Biochemist: A tryptophan ends the chain of our target, coronafacic acid dehydratase from Pseudomonas savastanoi pv. glycinea.

The target reads: MSLPESDKQPRAQRTMGFTELKTWLRHRHPMVYLDRVLDYEPGVQIKTLMAVSGQTDALAGHFPERAIYPASHLMQAISQSAIILFQLSTSRLAGDEVTLVGSIKSRFTRPVVPGDLVIFQLDCESLRPDFFTFSCRATVDGRSVGMLKGSLVRKSLADLGEHLW

The starting minibinder reads: GVEVDLNLTYIDSETGEIMDIDLPIKDAFTDDPEKLREIKREVARQLRKKVEENGLPESEAKMLLSIIFDIPVEELN

Structure prediction before any mutation:
């Protein structure tokens, strides 16, 4: 029987640095959009971080007040966060498996700019071995910059073929 | 046939306008490899149409394919 006080202590955060988190993704440099996993609970939630660098927006020119990080890139970061949580909550994707987005609905309500640290809080809403729904809140400095709800389905990569574009 | 209804409000990266993507989840549950290939072709076709007819930048279309199919952008050629 553990000491009574151990039951009341806060749970230790489960973190991943960049080297560890990228092992959960098919994406490679420079297409890994997350810098840290700040906490996770399989089947429940994941919190991730993306640091928006001015080097990423160097081609956008010299208008920092108008250098807005694209919403599609925020969606990619959220998708990568969801893919990590899905695998943590079920099993790692096999080498020939991917996820297929079943749905995404998102709203980005405040621009994200170079220098921002974006926190993505994802919550699991339903979970099956091959299917996952989730919601996400994205924040910078505690202020909301967007929300997303989505779903992922586990699929074989071979069934999708090659040469999408 | 497959039902894919890609509902995309184009996002202008300079203005930060809002983006929505809505794919029917029912088509995503199929385990039929031929239907999965049809979904992929139809999503790509709809995105190419938006590039050609609605001003969607090709780079954004590739990012959306990467998101939808979990394929790194550099592999989309």
């Amino acid at each position: 029987m553990s000491l009574p006080e151990s039951d009341k202590q806060p749970r230790a955060q489960r973190t991943m640095g960049f080297t560890e988190l990228k092992t959960w993704l098919r994406h490679r440099h420079p297409m890994v959009y997350l810098d840290r996993v700040l906490d996770y609970e399989p089947g429940v939630q994941i919190k991730t971080l993306m640091a928006v660098s001015g080097q990423t927006d160097a081609l956008a020119g010299h208008f920092p007040e108008r250098a807005i990080y694209p919403a599609s890139h925020l969606m990619q970061a959220i998708s990568q966060s969801a893919i990590i949580l899905f695998q943590l909550s079920t099993s790692r994707l096999a080498g020939d498996e991917v996820t297929l987005v079943g749905s995404i609905k998102s709203r980005f309500t405040r621009p994200v700019v170079p220098g921002d640290l974006v926190i993505f809080q994802l919550d699991c809403e339903s979970l099956r071995p091959d299917f996952f729904t989730f919601s996400c809140r994205a924040t910078v400095d505690g202020r909301s910059v967007g929300m997303l709800k989505g779903s992922l389905v586990r699929k074989s990569l071979a069934d999708l073929g090659e040469h999408l574009w | 046939g497959v039902e894919v209804d890609l509902n995309l409000t184009y996002i202008d990266s300079e203005t930060g306008e809002i983006m929505d993507i809505d794919l029917p989840i029912k088509d995503a549950f199929t385990d039929d490899p031929e239907k999965l290939r049809e979904i992929k072709r139809e999503v790509a076709r709809q995105l190419r149409k938006k590039v050609e007819e609605n001003g969607l930048p090709e780079s954004e279309a590739k990012m959306l394919l990467s998101i939808i199919f979990d394929i790194p952008v550099e592999e989309l050629n």

Structural biologist: Every structure and outcome here is a computed view of the interface, not a laboratory result.

Biochemist: Would phenylalanine in place of the binder's Ser13, with serine in place of Ala28, mature affinity?

Structural biologist: No, predicted affinity erodes. Phe13, on the first strand, reaches the target's Ile68, Arg110 and Pro111, while loop position 28 loses its faint touch on the target's Leu100. The added contacts don't explain the decline.

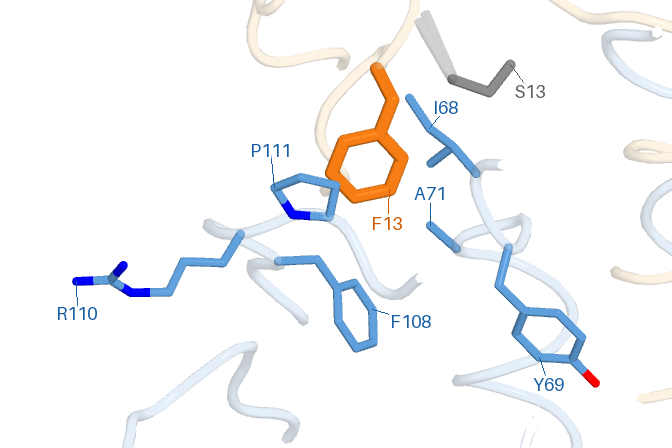
Phenylalanine replacing Ser13 near target Ile68, Arg110 and Pro111, with the old side chain gray, the new orange and target residues blue. Throughout, dashed lines are the polar contacts of just the one model drawn; the text counts only contacts that most of the models share.

Biochemist: Your verdict on threonine in place of Ser13, with glutamate in place of Thr15?

Structural biologist: Beneficial, by prediction, so this candidate becomes the current lead. Thr13 makes no steady contact, and Glu15 only brushes the target's Arg66 and Pro111. Threonine suits strands and glutamate may complement the arginine, but neither can be credited alone.

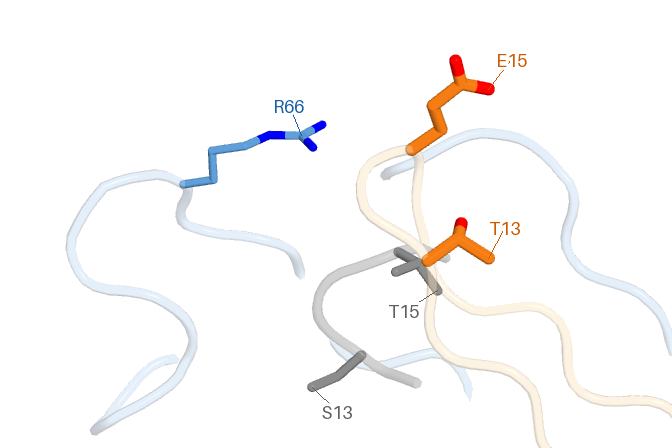
Threonine replacing Ser13 and glutamate replacing Thr15, with target Arg66.

Biochemist: Is methionine in place of Ile21 stronger or weaker than the current lead?

Structural biologist: Stronger in the model, and we keep it. On the second strand, isoleucine lies against the target's Met75 and Ile104. Methionine retains Ile104 and adds a backbone hydrogen bond with the target's Ser106, so its flexibility may let the strands pair more closely.

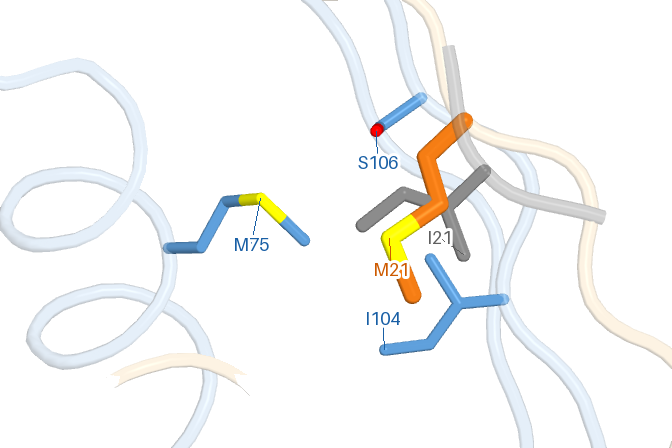
Methionine replacing Ile21, with target Met75, Ile104 and Ser106.

Biochemist: Does affinity mature with lysine in place of Phe29 and arginine in place of Lys40?

Structural biologist: No, it is expected to fall. Lys29 keeps the ring's contacts with the target's Phe131 and Val153, though a charge probably suits that greasy patch less. On the first helix, Arg40 trades hydrogen bonds to the target's Leu160 and Glu162 backbone for contact with Leu164. Either could be responsible.

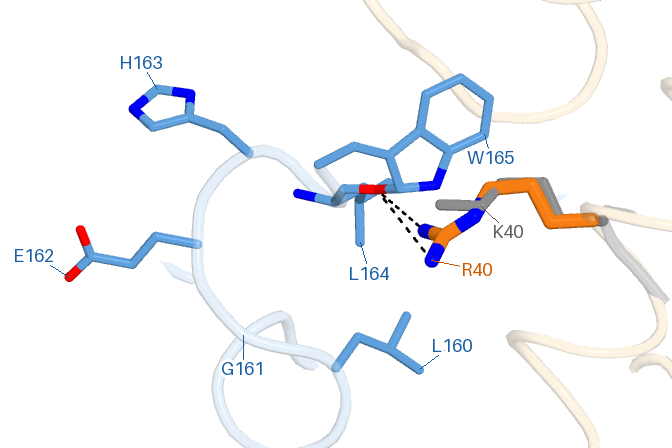
Arginine replacing Lys40, beside target Leu160 through Trp165.

Biochemist: How do you judge valine in place of Arg48, with leucine in place of Glu74?

Structural biologist: As detrimental, computationally. Arg48, on the first helix, rests against the target's Trp165 and hydrogen-bonds to its backbone; short, nonpolar valine does neither. Position 74 loses only a glancing touch on the target's Met31, so I suspect the arginine matters more.

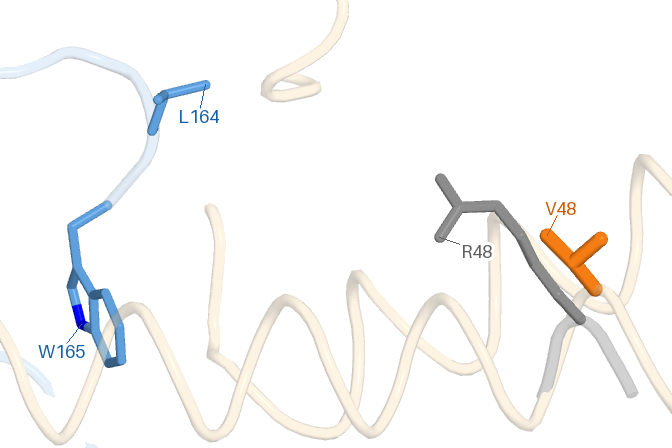
Valine replacing Arg48, with target Leu164 and Trp165.

Biochemist: Stronger or weaker with tyrosine in place of Arg48 and valine in place of Ile71?

Structural biologist: Much weaker, the prediction says. Tyr48 also loses hold of the target's Trp165, while loop position 71 shifts from the target's His163 to that tryptophan. Bulk seems no substitute for arginine's reach and hydrogen bond, though valine may share the blame.

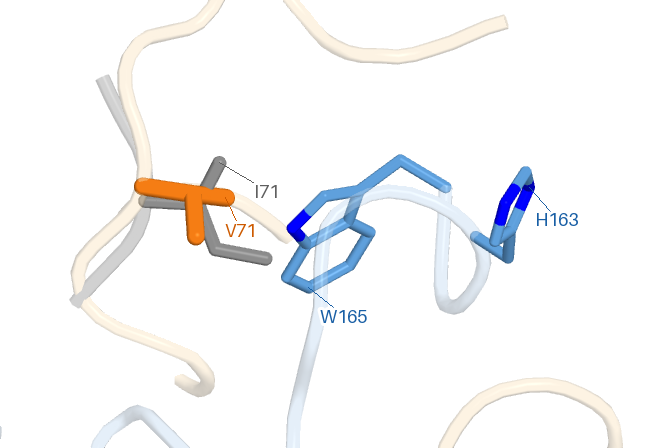
Valine replacing Ile71, with target His163 and Trp165.

Biochemist: Would phenylalanine in place of Met19, with tyrosine in place of Val73, count as maturation?

Structural biologist: No, modelled affinity stays flat. Phe19 keeps the target's Ala71 and adds Ser72 and Met75, but loses a backbone hydrogen bond with Phe108, perhaps an even trade. Tyr73 meets the target's Met31 just as valine does.

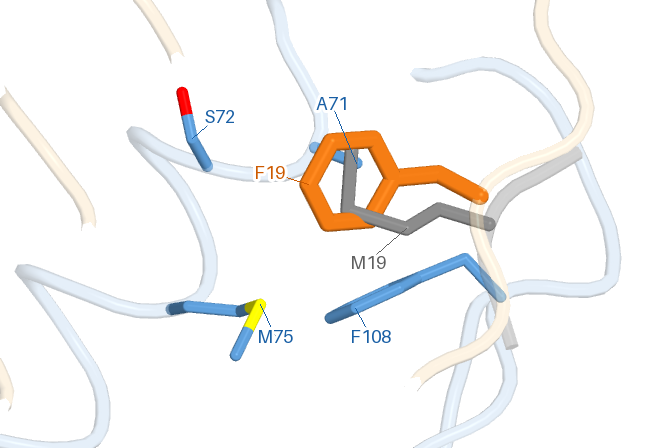
Phenylalanine replacing Met19, with target Ala71, Ser72, Met75 and Phe108.

Biochemist: The verdict on tryptophan in place of Leu47, with tyrosine in place of Leu76?

Structural biologist: Severely detrimental, by prediction, and the binder cannot be placed reliably. In the current lead these leucines touch the target's Trp165 and His163, respectively. Larger rings might crowd that tail or disturb the binder's fold.

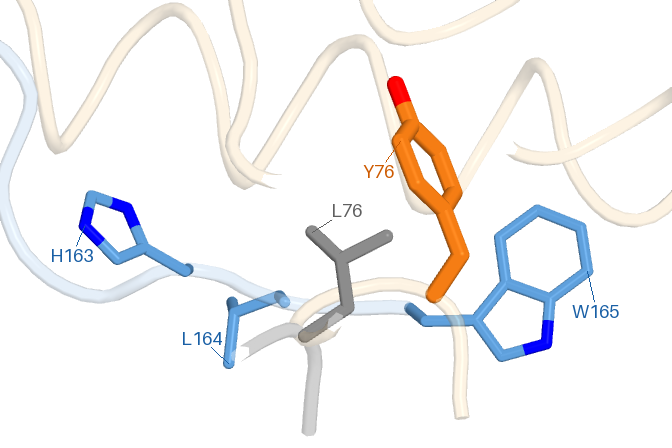
Tyrosine replacing Leu76, laid onto the earlier pose beside target His163, Leu164 and Trp165.

Biochemist: Which way does binding go with asparagine in place of Glu17 and valine in place of Ala28?

Structural biologist: It weakens in the model. Glu17 hydrogen-bonds to the target's His62 and Ala71 backbone, which the shorter asparagine only grazes. Val28 adds contact with the target's Gly102 and Val153, but the lost bonds may count for more.

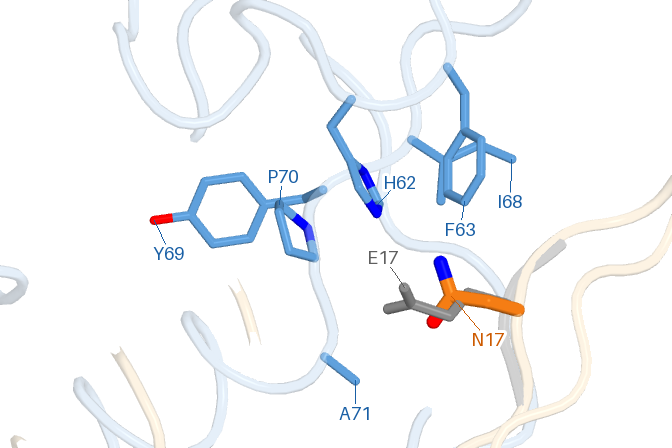
Asparagine replacing Glu17, near target His62 and Ala71.

Biochemist: Is serine in place of Thr13, with glycine in place of Glu75, affinity-maturing?

Structural biologist: No, computed affinity erodes. Position 13 bonds through its backbone to the target's Arg66 either way, and Gly75 gains a backbone bond to the target's His163. Those contacts don't explain it; both replacements might loosen the binder.

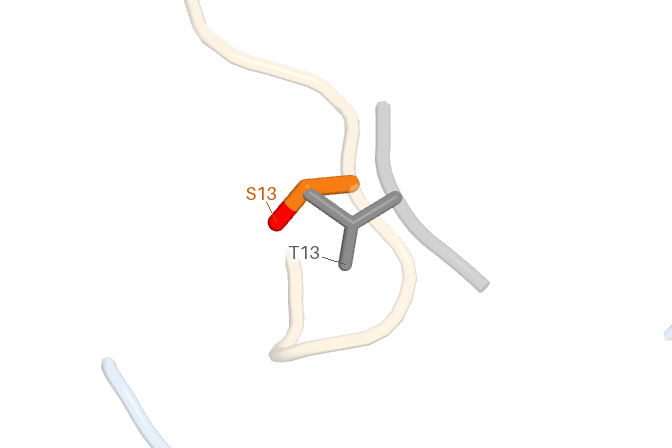
Serine replacing Thr13, with no target residue close enough to draw.

Biochemist: What is the call on leucine in place of Pro24, with arginine in place of Lys40?

Structural biologist: Predicted to be beneficial, and both enter the current lead. Arg40 here keeps lysine's hydrogen bonds to the target's Leu160 and Glu162 backbone and adds Leu164. Leu24, like proline, only skims the target's Gly102 and Ser103, but may make a more regular strand. Arginine also features in a weaker candidate, so its own contribution is uncertain.

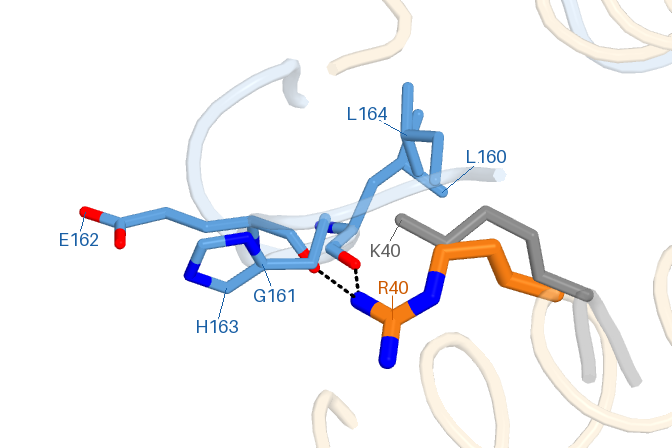
Arginine replacing Lys40, with target Leu160, Glu162 and Leu164.

Biochemist: Does phenylalanine in place of Leu23 bind more strongly or more weakly?

Structural biologist: Neither; it is modelled as equivalent. The backbone pairing with the target's Ile104 persists, and the ring adds Val101 and Ser103. The backbone seems to be what counts here.

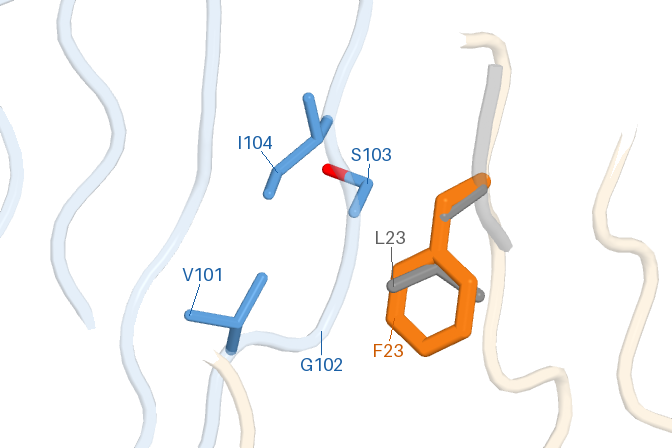
Phenylalanine replacing Leu23, with target Val101 through Ile104.

Biochemist: Would phenylalanine in place of Leu23 mature affinity alongside asparagine in place of Leu47?

Structural biologist: No, predicted affinity collapses, leaving no dependable pose. Phe23 alone is neutral, which implicates Asn47. Leu47 has only slight contact with the target's Trp165 in the current lead, so I infer that it supports the binder's own hydrophobic core.

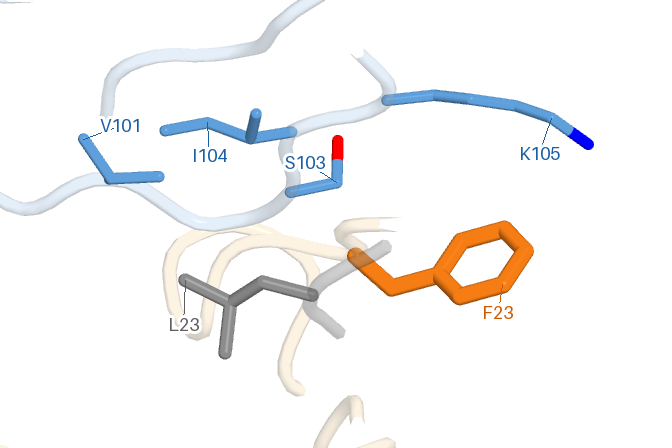
Phenylalanine replacing Leu23, laid onto the earlier pose near target Val101, Ser103, Ile104 and Lys105.

Biochemist: Your verdict on glycine in place of Ala61, with aspartate in place of Glu75?

Structural biologist: Neutral, by prediction. Gly61, on the second helix, loses most contact with the target's Trp165, and the shorter Asp75 drops a salt bridge to the target's Arg26. Neither contact appears essential.

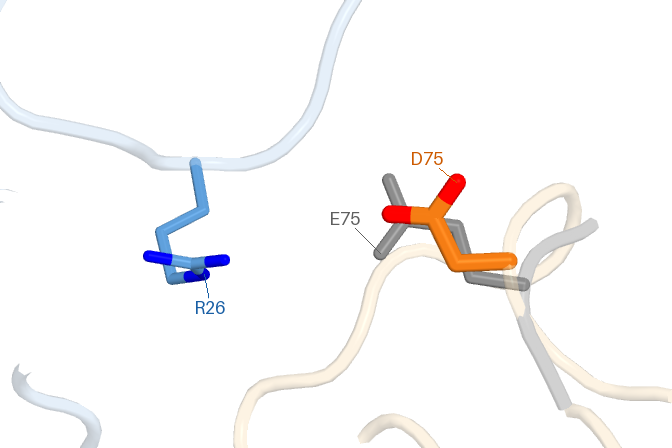
Aspartate replacing Glu75, with target Arg26.

Biochemist: Stronger or weaker with glutamine in place of Asp22?

Structural biologist: About equal in the model. Uncharged glutamine gives up the salt bridge to the target's Lys105, suggesting that this charge pair contributes little.

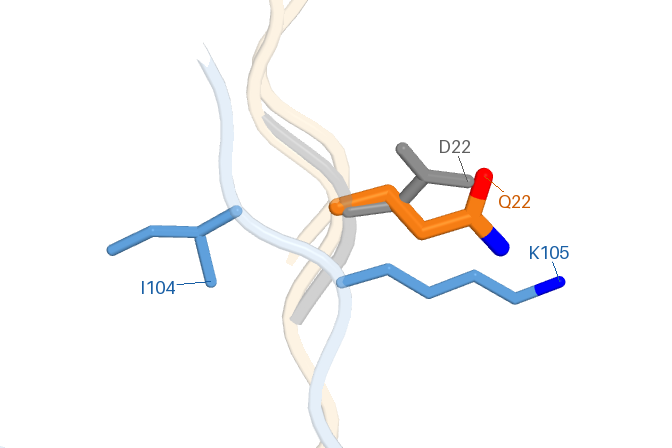
Glutamine replacing Asp22, with target Ile104 and Lys105.

Biochemist: Do asparagine in place of Arg37 and phenylalanine in place of Arg40 mature affinity?

Structural biologist: No, it is expected to hold level. Asn37 largely withdraws from the target's Leu160 and Gly161. Phe40 cannot make arginine's hydrogen bonds but lies against the target's His163 and Leu164, which may compensate.

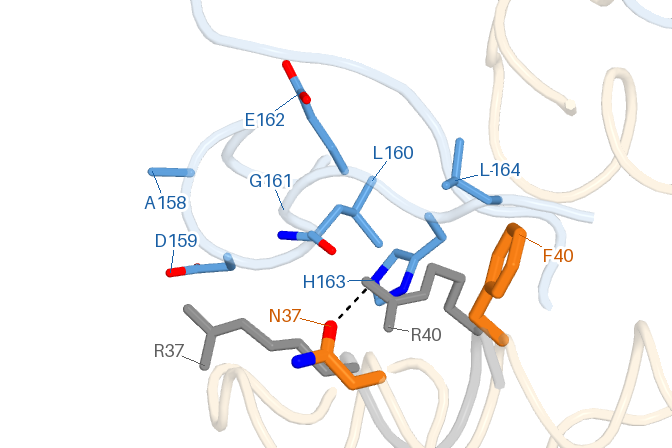
Asparagine replacing Arg37 and phenylalanine replacing Arg40, along target Ala158 through Leu164.

Biochemist: How do you rate methionine in place of Asp12?

Structural biologist: Computationally neutral. Aspartate touches the target's Phe63 and forms a salt bridge with Arg66. Methionine loses both, so this charge pair also looks dispensable.

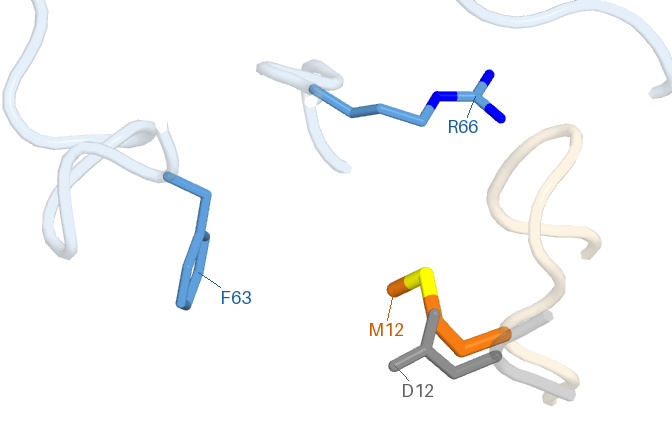
Methionine replacing Asp12, with target Phe63 and Arg66.

Biochemist: Is tyrosine in place of both Asp20 and Ala28 stronger or weaker?

Structural biologist: Neither, according to the prediction. Tyr20 loses a salt bridge to the target's Arg107 but still lies against it, adding Thr109. Tyr28 keeps the backbone bond to the target's Lys155 and reaches Gly102, Phe131 and Val153. Gains and losses may cancel.

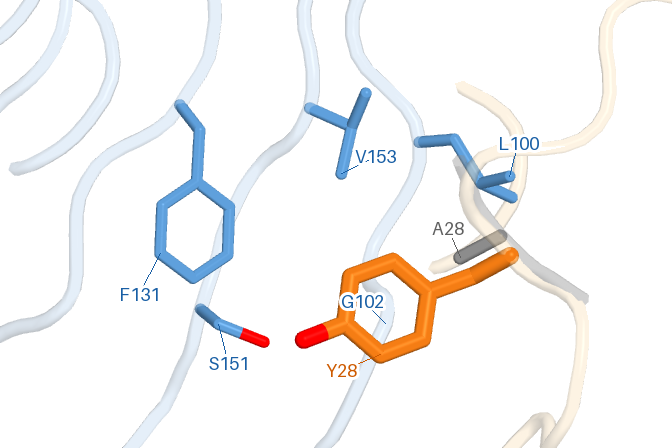
Tyrosine replacing Ala28, near target Gly102, Phe131 and Val153.

Biochemist: Which design comes out best overall?

Structural biologist: The one carrying Thr13, Glu15, Met21, Leu24 and Arg40. It is predicted to bind far better than the start, with a confidently modelled interface.

Its sequence is: GVEVDLNLTYIDTEEGEIMDMDLLIKDAFTDDPEKLREIRREVARQLRKKVEENGLPESEAKMLLSIIFDIPVEELN

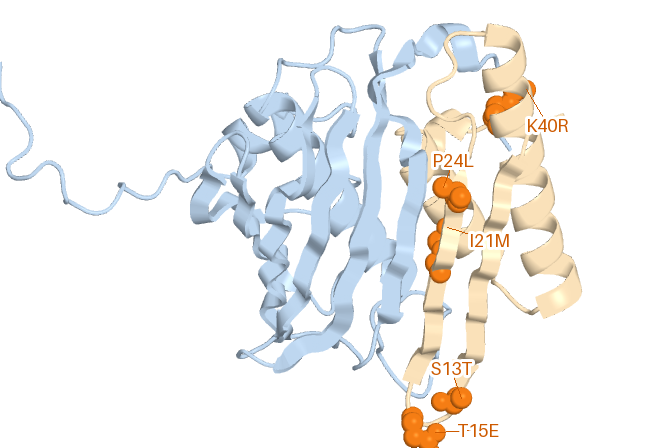
The final complex, with the target pale blue, the binder pale orange and side chains that differ from the start as orange spheres.

Biochemist: So what does this target want from a binder?

Structural biologist: The predictions favor a strand pairing with the target's Gly102, Ile104 and Ser106, with flexible, hydrophobic methionine at binder position 21, the only improvement traced to a single replacement. They also favor helices that cradle the target's tail, with the binder's Arg48 and Glu58 hydrogen-bonding to Trp165 and leucine at 47 behind them. The binder's Met63 and Ile67, never varied, supply hydrophobic contact around the target's Gln76.

Less certainly, since the evidence comes from paired replacements, they favor the binder's Phe29 against the target's Phe131 and Val153, along with its Thr13, Glu17 and Leu24. Avoid a polar residue at 47, and be wary of losing Arg48 or enlarging Leu47 and Leu76 together. The salt bridges from binder positions 12 and 22 seem optional, and extra aromatic contact alone brings no predicted gain.